Nanobody changes against sigma-70 region 2, one design at a time

Target, sigma-70 region 2 from Bacteria: MTWDTVALIGRAHQGDKEARDILFHENTGLIYSVAHRFLGRGAEMEDLFQIGSIGLLKAVDKFDLSYDVKFSTYAVPMIAGEIKRFLRDDGMLKVSRSIKRKSISHL
Starting binder, a nanobody, numbered sequentially along the chain shown: QVQLQESGGGLVEAGGSLRLSCLGSGLTSSIVVTGWFRQAPGKEREFVASITLETGATNYADSVKGRFTISRDNAKNTVYLQMSSLKPEDTAVYYCAGAPLGRPDVWGQGTQVTVSS

Predicted starting complex, target first:
């Protein structure tokens, strides 16, 4: 794990919104990588990205610097879990419209 | 403003032990995480260990796990790196780094550790 990631996590957990935003944006590639596996099941990439963003933000908020794993190893299951839950439990049309703006703009 | 100063480096035989200190001065109460890094000649700086100052939670690079221990004494504004079972591969300049809340990262000037075989 790099110093930049360690420092950003520590600051984000103490309420630094800029650090939280940087962590999110530097790791959006994880969302796309995971979401690609779920294409063709009735949801568009934009929708899967918005749902996966919830998982990434949870990973940022919950990752403990004492964990013996890379941040990406922790975050990927959390992103996938949100997408799987969305596809199983709720109609894709209902969720995508409501989540998109709040997840990104709250930074 | 926060300043960091490393000390405790030196020459040690393989298998030996050494304790590094990182003394903070200035507005040290704002530091949320302190870490140790090292840079050998011709190599990139690499992570060694970190500690969250409020909780004491620690993280270590795989190459030092079980041999190095990071600790803190918040009352003295000091973070330590206890190094044991040292190897020639541990030879590097060791840097202390801090992440102050709402301010840029701070780095010490470094302390040389040389492990002879």
């Amino acid at each position: 794990m790099t110093w930049d990631t360690v420092a950003l996590i520590g600051r984000a957990h103490q309420g630094d919104k800029e650090a939280r935003d940087i962590l999110f944006h530097e790791n959006t590639g994880l969302i796309y990588s995971v979401a690609h596996r779920f294409l063709g099941r009735g949801a568009e990439m934009e929708d899967l990205f918005q749902i996966g963003s919830i998982g990434l933000l949870k990973a940022v908020d919950k990752f403990d610097l004492s964990y013996d794993v890379k941040f990406s190893t922790y975050a990927v299951p959390m992103i996938a879990g949100e997408i799987k839950r969305f596809l199983r439990d709720d109609g894709m049309l209902k969720v995508s419209r409501s989540i998109k703006r709040k997840s990104i703009s709250h930074l | 403003q926060v300043q960091l100063q490393e000390s405790g480096g030196g020459l040690v035989e393989a298998g030996g032990s050494l304790r590094l200190s990182c003394l903070g001065s200035g507005l040290t109460s704002s530091i949320v995480v302190t870490g140790w890094f090292r840079q050998a000649p011709g190599k990139e700086r690499e992570f060694v260990a970190s500690i969250t100052l409020e909780t004491g939670a620690t993280n270590y690079a795989d190459s030092v796990k079980g041999r190095f221990t990071i600790s803190r004494d918040n009352a003295k504004n000091t973070v330590y790196l206890q190094m044991s079972s040292l190897k020639p591969e541990d030879t590097a300049v060791y840097y202390c780094a801090g992440a102050p809340l709402g301010r840029p990262d701070v780095w010490g000037q470094g302390t040389q550790v040389t492990v002879s075989s």

Every structure and every effect described here is computed by a structural model rather than measured; the predictions are plausible, but none has been verified.

1. E54Y with D105E appears strongly detrimental to binding, as predicted against the starting design. E54, in CDR2, hydrogen-bonds to the target's Q14. D105, in CDR3, touches the target's W3 and hydrogen-bonds to it, and forms a salt bridge with the target's R11 despite sitting near the like-charged D4. The model cannot place either new side chain reliably. Glutamate keeps D105's charge but is longer, which may upset a crowded spot; the pair does not show which change costs more. The starting design remains the running best.

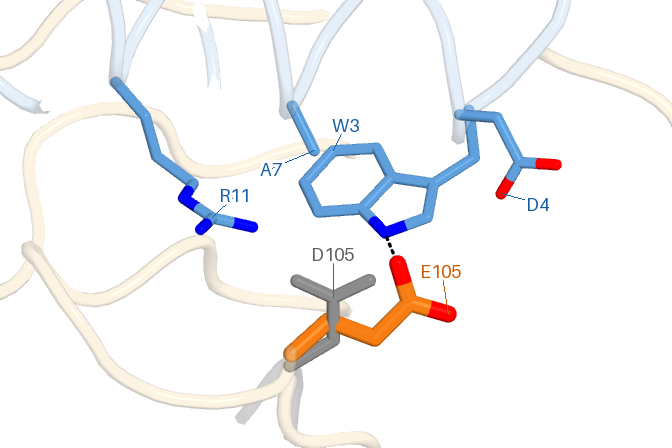
Close-up of D105E, with the old side chain in gray, the new one in orange and the target's W3, D4, A7 and R11 in blue. Throughout, dashed lines are the polar contacts of just the one model drawn; the text goes by what most predictions agree on, which may be fewer bonds.

2. Entry for the T52I, E54W variant of this binder. Predicted verdict: impaired binder. Both positions are in CDR2. In the running best, T52 makes only slight contact with the target's L65, while E54 hydrogen-bonds to the target's Q14. Neither replacement settles into a dependable position in the model. Tryptophan is large and carries no charge, so it probably cannot stand in for glutamate beside a polar glutamine. T52I may contribute as well, and the running best is unchanged.

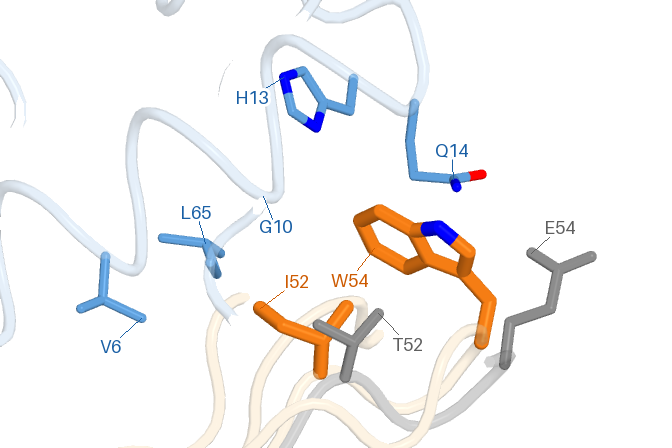
Close-up of T52I and E54W beside the target's V6, G10, H13, Q14 and L65.

3. Change: V33I and P100L. Effect on the binder's predicted hold on the target: looser. V33, in CDR1, rests against the target's L65, and P100, in CDR3, uses its backbone to hydrogen-bond to the target's R11. The new side chains have no trustworthy placement, so what replaces those contacts is unknown. Both changes swap one greasy residue for another, so a loss of greasiness is not an obvious cause. V33 and P100 stay.

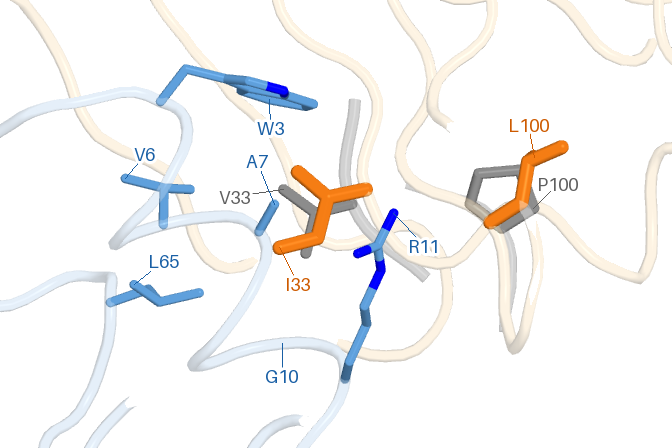
Close-up of V33I and P100L near the target's W3, V6, A7, G10, R11 and L65.

4. After V33I and R103V, the binder is predicted to hold on to the target more loosely than the running best does. V33 is the CDR1 residue that meets the target's L65. R103, in CDR3, hydrogen-bonds through its backbone to the target's R11. Again the model gives no reliable position for either new residue. Valine removes arginine's positive charge, but the bond seen at R103 comes from the backbone, so the contacts leave this result unexplained. Neither change is kept.

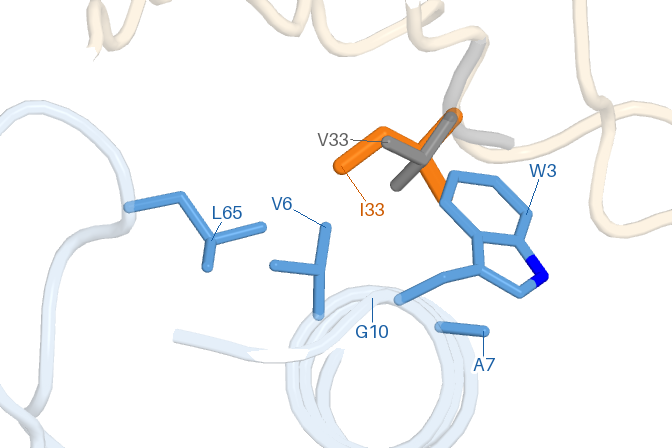
Close-up of V33I and the target's W3, V6, A7, G10 and L65.

5. Now, when it comes to A97K and L101I, predicted binding to the target gets better. Both are in CDR3. A97 sits against the target's W3, and so does K97, whose longer side chain offers more surface to that large aromatic residue, a likely advantage. L101 touches the target's R11 and Q14; I101 keeps only Q14. Elsewhere, V33 trades L65 for V6, S50 gains W3 and A57 gains L65, while N59 loses its contact with L65 and its hydrogen bond to that residue's backbone. The gain belongs to the pair, and K97 and I101 are carried forward.

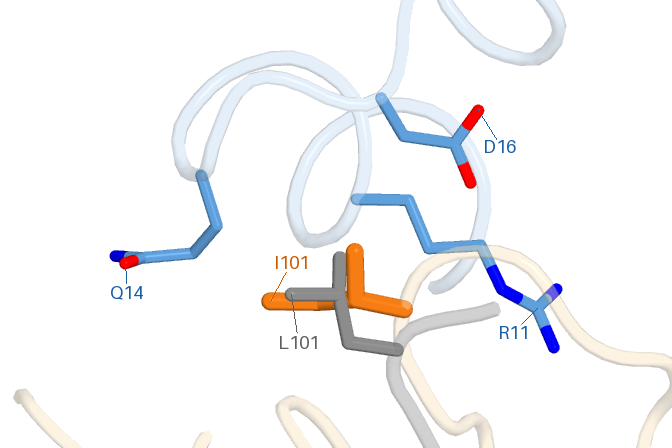
Close-up of L101I and the target's R11, Q14 and D16.

6. Checked G102Y with D105Y in silico; it looks like a large binder downgrade. Both positions are in CDR3. G102 hydrogen-bonds through its backbone to the target's D16, and D105 hydrogen-bonds to the target's W3 and pairs its charge with the target's R11. The model is unsure where either tyrosine goes. Tyrosine lacks aspartate's negative charge and so cannot replace the salt bridge to R11, a probable part of the loss, though G102Y may share the blame. The running best keeps G102 and D105.

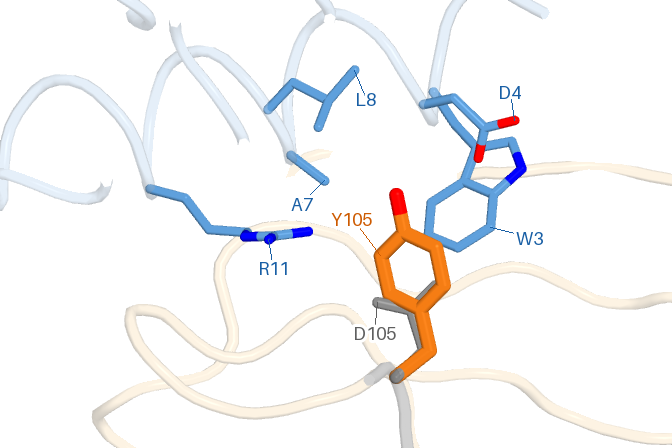
Close-up of D105Y among the target's W3, D4, A7, L8 and R11.

7. T34Y with N59I appears inconsequential for binding, by the model's prediction. T34, in CDR1, only grazes the target's W3, and Y34 does no more despite its size. N59, in CDR2, hydrogen-bonds to the backbone of the target's M1; I59 gives that up for slight contact with M1, V6 and L65. Swapping one polar bond for a little greasy contact may roughly balance out. With nothing gained overall, T34 and N59 remain.

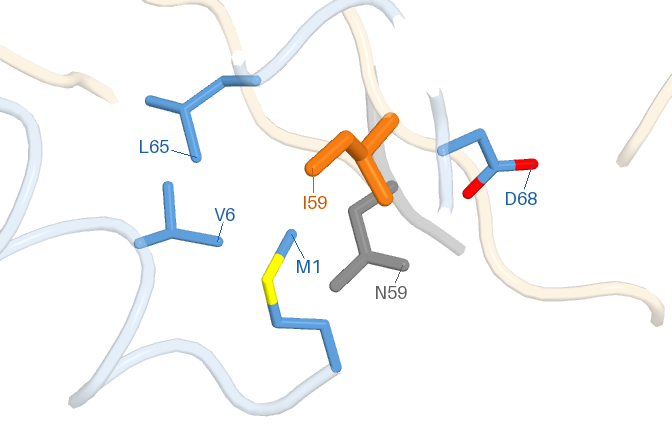
Close-up of N59I with the target's M1, V6, L65 and D68.

8. Entry for the S50Y, G102R variant of this binder. Predicted verdict: improved binder. S50, in CDR2, touches the target's W3; Y50 instead meets V6 and L65 and hydrogen-bonds to the backbone of L65. In CDR3, R102 keeps G102's backbone hydrogen bond to the target's D16, while its side chain touches D16 and hydrogen-bonds to the backbone of G15. A positive arginine beside a negative aspartate is a likely help. K65 also gains a salt bridge with D68, though N59 loses its bond to M1. The two changes are not separated, and Y50 and R102 join the running best.

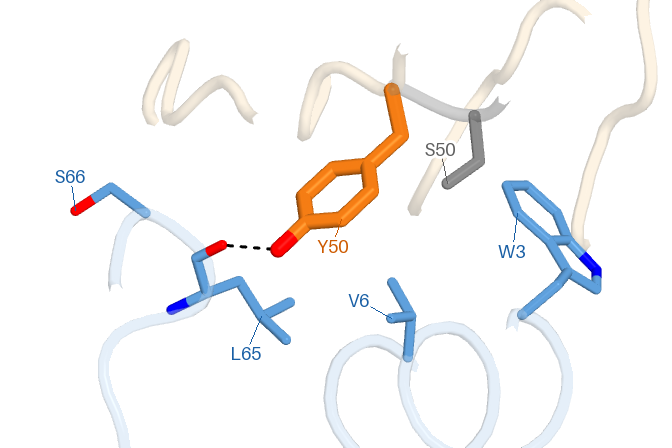
Close-up of S50Y with the target's W3, V6, L65 and S66.

9. Change: T58F and A99P. Effect on the binder's predicted hold on the target: much looser. T58, in CDR2, has slight contact with the target's L65 and S66, and A99, in CDR3, sits against the target's A7. Neither new side chain can be located with confidence. Phenylalanine is far bulkier than threonine and may not fit, but either change could be responsible. T58 and A99 are retained.

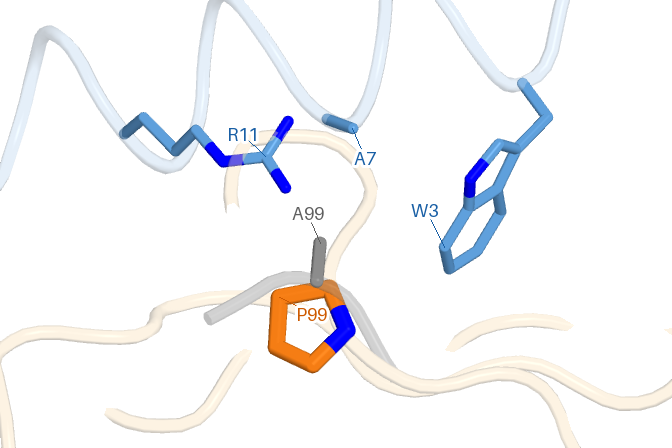
Close-up of A99P laid onto the earlier design's pose, with the target's W3, A7 and R11.

10. After K97A and R102G, the binder is predicted to hold on to the target far more loosely than the running best does. This pair restores two starting residues in CDR3. A97 still touches the target's W3, though with a much smaller side chain. G102 keeps the backbone hydrogen bond to the target's D16 but loses the side-chain bond to the backbone of G15 and the contact with D16. I101 loses its contact with D16 too. Glycine has no charge to offer D16, which probably matters, yet K97A may matter as well. K97 and R102 stay.

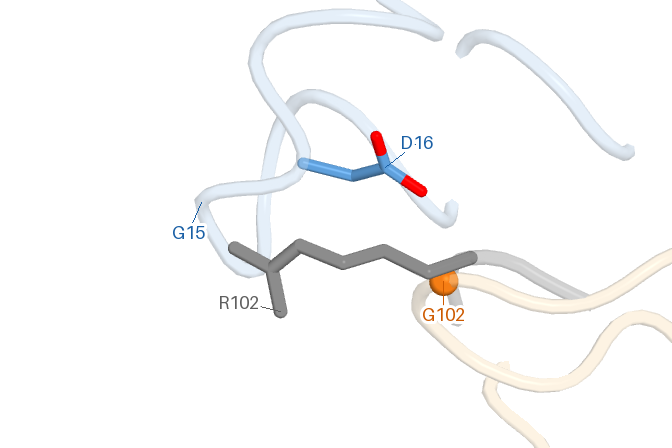
Close-up of R102G and the target's G15 and D16.

11. Now, when it comes to V33L and T55G, predicted binding to the target gets better. V33, in CDR1, touches the target's W3 and V6; L33 touches both and adds A7. Leucine's larger greasy side chain plausibly suits these neighbors. T55, in CDR2, has no steady contact with the target, and neither does G55, so its share is unclear. There are losses too: Y50 gives up its contact with L65 and its bond to that backbone, and K65 loses its salt bridge with D68. L33 and G55 are carried forward together.

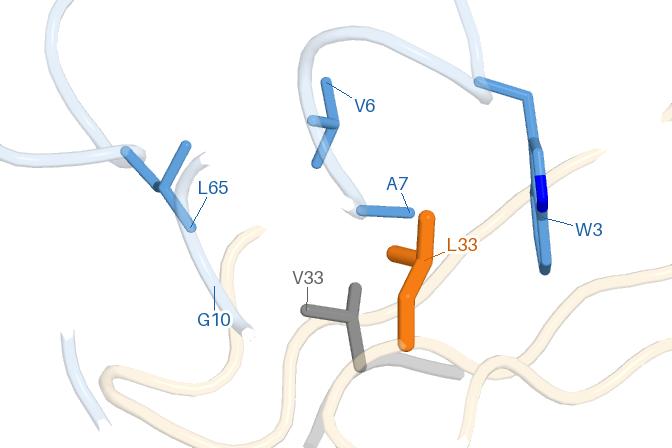
Close-up of V33L with the target's W3, V6, A7, G10 and L65.

12. Checked E54Y with P100I in silico; it looks like a binder downgrade. E54, in CDR2, now has only slight contact with the target's H13 and Q14, whereas Y54 rests more fully on Q14. In CDR3, I100 preserves P100's backbone hydrogen bond to the target's R11. A57 even gains contact with L65, and A99 with A7. On contacts alone this variant should not lose, so its predicted weakness has no visible explanation. E54 and P100 remain in the running best.

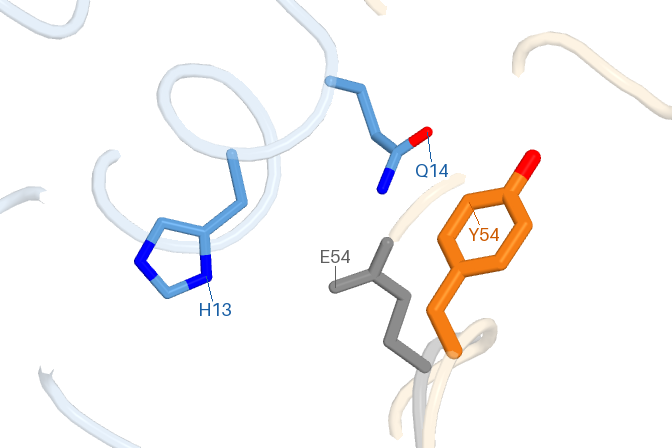
Close-up of E54Y beside the target's H13 and Q14.

13. P100I with D105E appears detrimental to binding, again as a prediction. Both positions are in CDR3. I100 only grazes the target's R11 and D16, without P100's backbone hydrogen bond to R11. E105 still hydrogen-bonds to the target's W3 and gains contact with it, but loses the salt bridge to R11 while staying near the like-charged D4. That leaves an unfavorable charge pairing without its favorable partner, a likely cost. R103 also loses its backbone bond to R11, while Y50 and N59 each gain a bond to the backbone of M1. The running best stands.

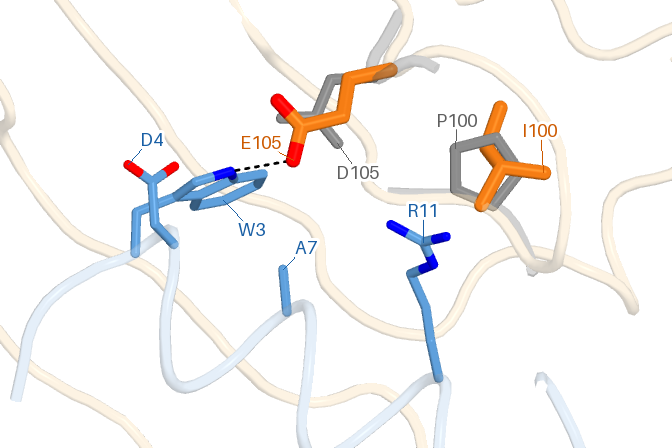
Close-up of P100I and D105E near the target's W3, D4, A7 and R11.

14. Entry for the P100T, P104I variant of this binder. Predicted verdict: badly impaired binder. In CDR3, T100 keeps the backbone hydrogen bond to the target's R11, and I104 grazes R11 just as P104 does. The differences lie nearby: V32 loses R11 and Q14, I101 loses D16, and R103 now crowds R11. Two positive charges close together repel, which may explain part of the drop. Both prolines are kept.

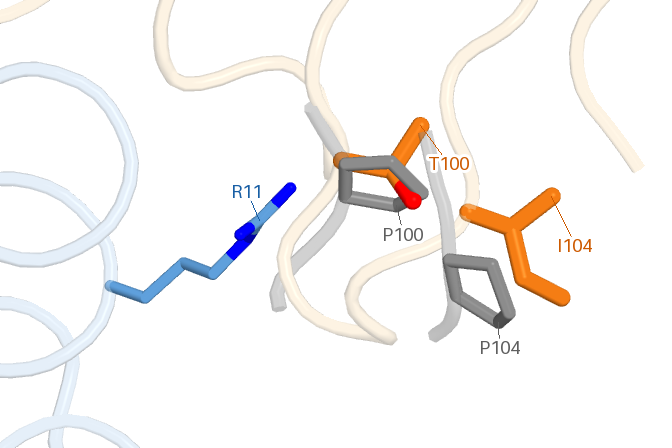
Close-up of P100T and P104I with the target's R11.

15. Change: K97A and R102G, the earlier pair now tried on a running best that carries L33 and G55. Effect on the binder's predicted hold on the target: looser. A97 again meets the target's W3 with less side chain than K97. G102 again keeps only the backbone hydrogen bond to the target's D16, without arginine's bond to the backbone of G15 or its contact with D16. Losing positive charge beside D16 remains a reasonable suspect, but the two changes still come together. K97 and R102 stay in place.

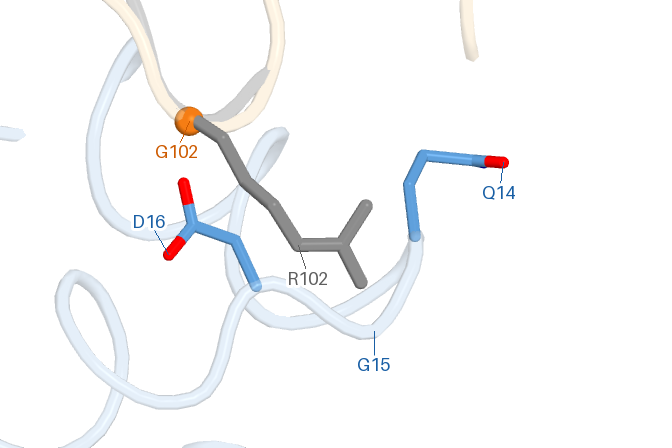
Close-up of R102G with the target's Q14, G15 and D16.

16. After L33V and I101L, the binder is predicted to hold on to the target more loosely than the running best does. In CDR1, V33 keeps the target's W3 and V6 but loses A7, as expected of a smaller side chain. In CDR3, L101 keeps Q14 and D16 and adds R11, and A99 gains A7. The shorter reach at position 33 may outweigh those additions, though the pair cannot prove it. L33 and I101 are retained.

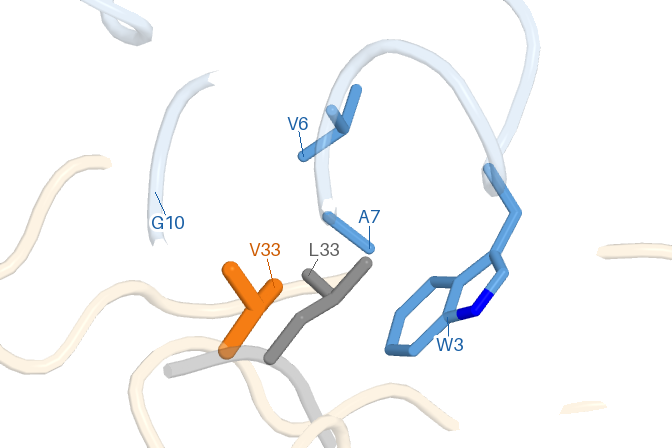
Close-up of L33V and the target's W3, V6, A7 and G10.

The best design overall is the one reached at design 11. It carries V33L, S50Y, T55G, A97K, L101I and G102R, and is predicted to bind far better than the starting nanobody.

Final binder: QVQLQESGGGLVEAGGSLRLSCLGSGLTSSIVLTGWFRQAPGKEREFVAYITLEGGATNYADSVKGRFTISRDNAKNTVYLQMSSLKPEDTAVYYCKGAPIRRPDVWGQGTQVTVSS

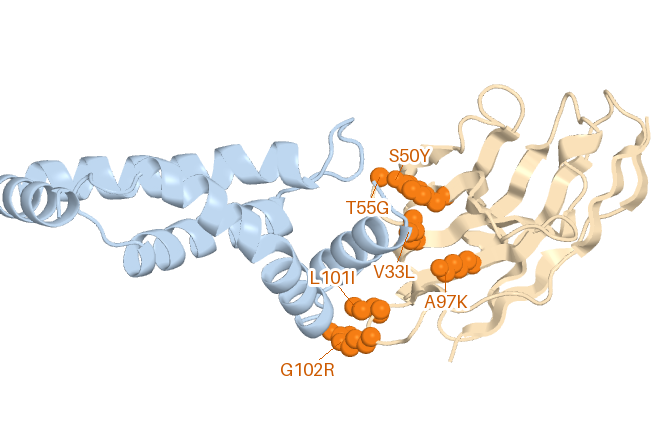
The whole final complex, with the target in pale blue, the binder in pale orange and the side chains that differ from the start as orange spheres.

What this target wants from a binder

The predictions favor a greasy and aromatic surface facing the target's W3, V6 and A7. At position 33, leucine looks better than valine, while isoleucine was only tried on the starting design and lost with both partners. Tyrosine at 50 and lysine at 97 also serve this region, each supported only as part of a pair.

CDR3 carries the polar side of the interface. Position 105 most clearly calls for aspartate, which bonds to W3 and pairs with R11: glutamate lost twice and tyrosine once, always alongside another change. Position 102 favors arginine, whose charge suits D16 and whose side chain reaches the backbone of G15. At 101, isoleucine is favored over leucine, but the contacts do not make the reason clear.

Some positions are best left alone. Proline at 100 outlasted leucine, isoleucine and threonine, even where the backbone bond to R11 survived. Glutamate at 54 outlasted tyrosine and tryptophan, although its own contact became slight. These losses all came in pairs, so the advice is cautious. Position 59 looks more tolerant, since its change to isoleucine, made with T34Y, was predicted to be neutral.

What to avoid, then, is losing the negative charge at 105 or changing its length, stripping the side chain from 102, and bringing R103 up against R11. A new contact is not enough by itself: tyrosine at 54 gained one in a design that was still predicted to be weaker.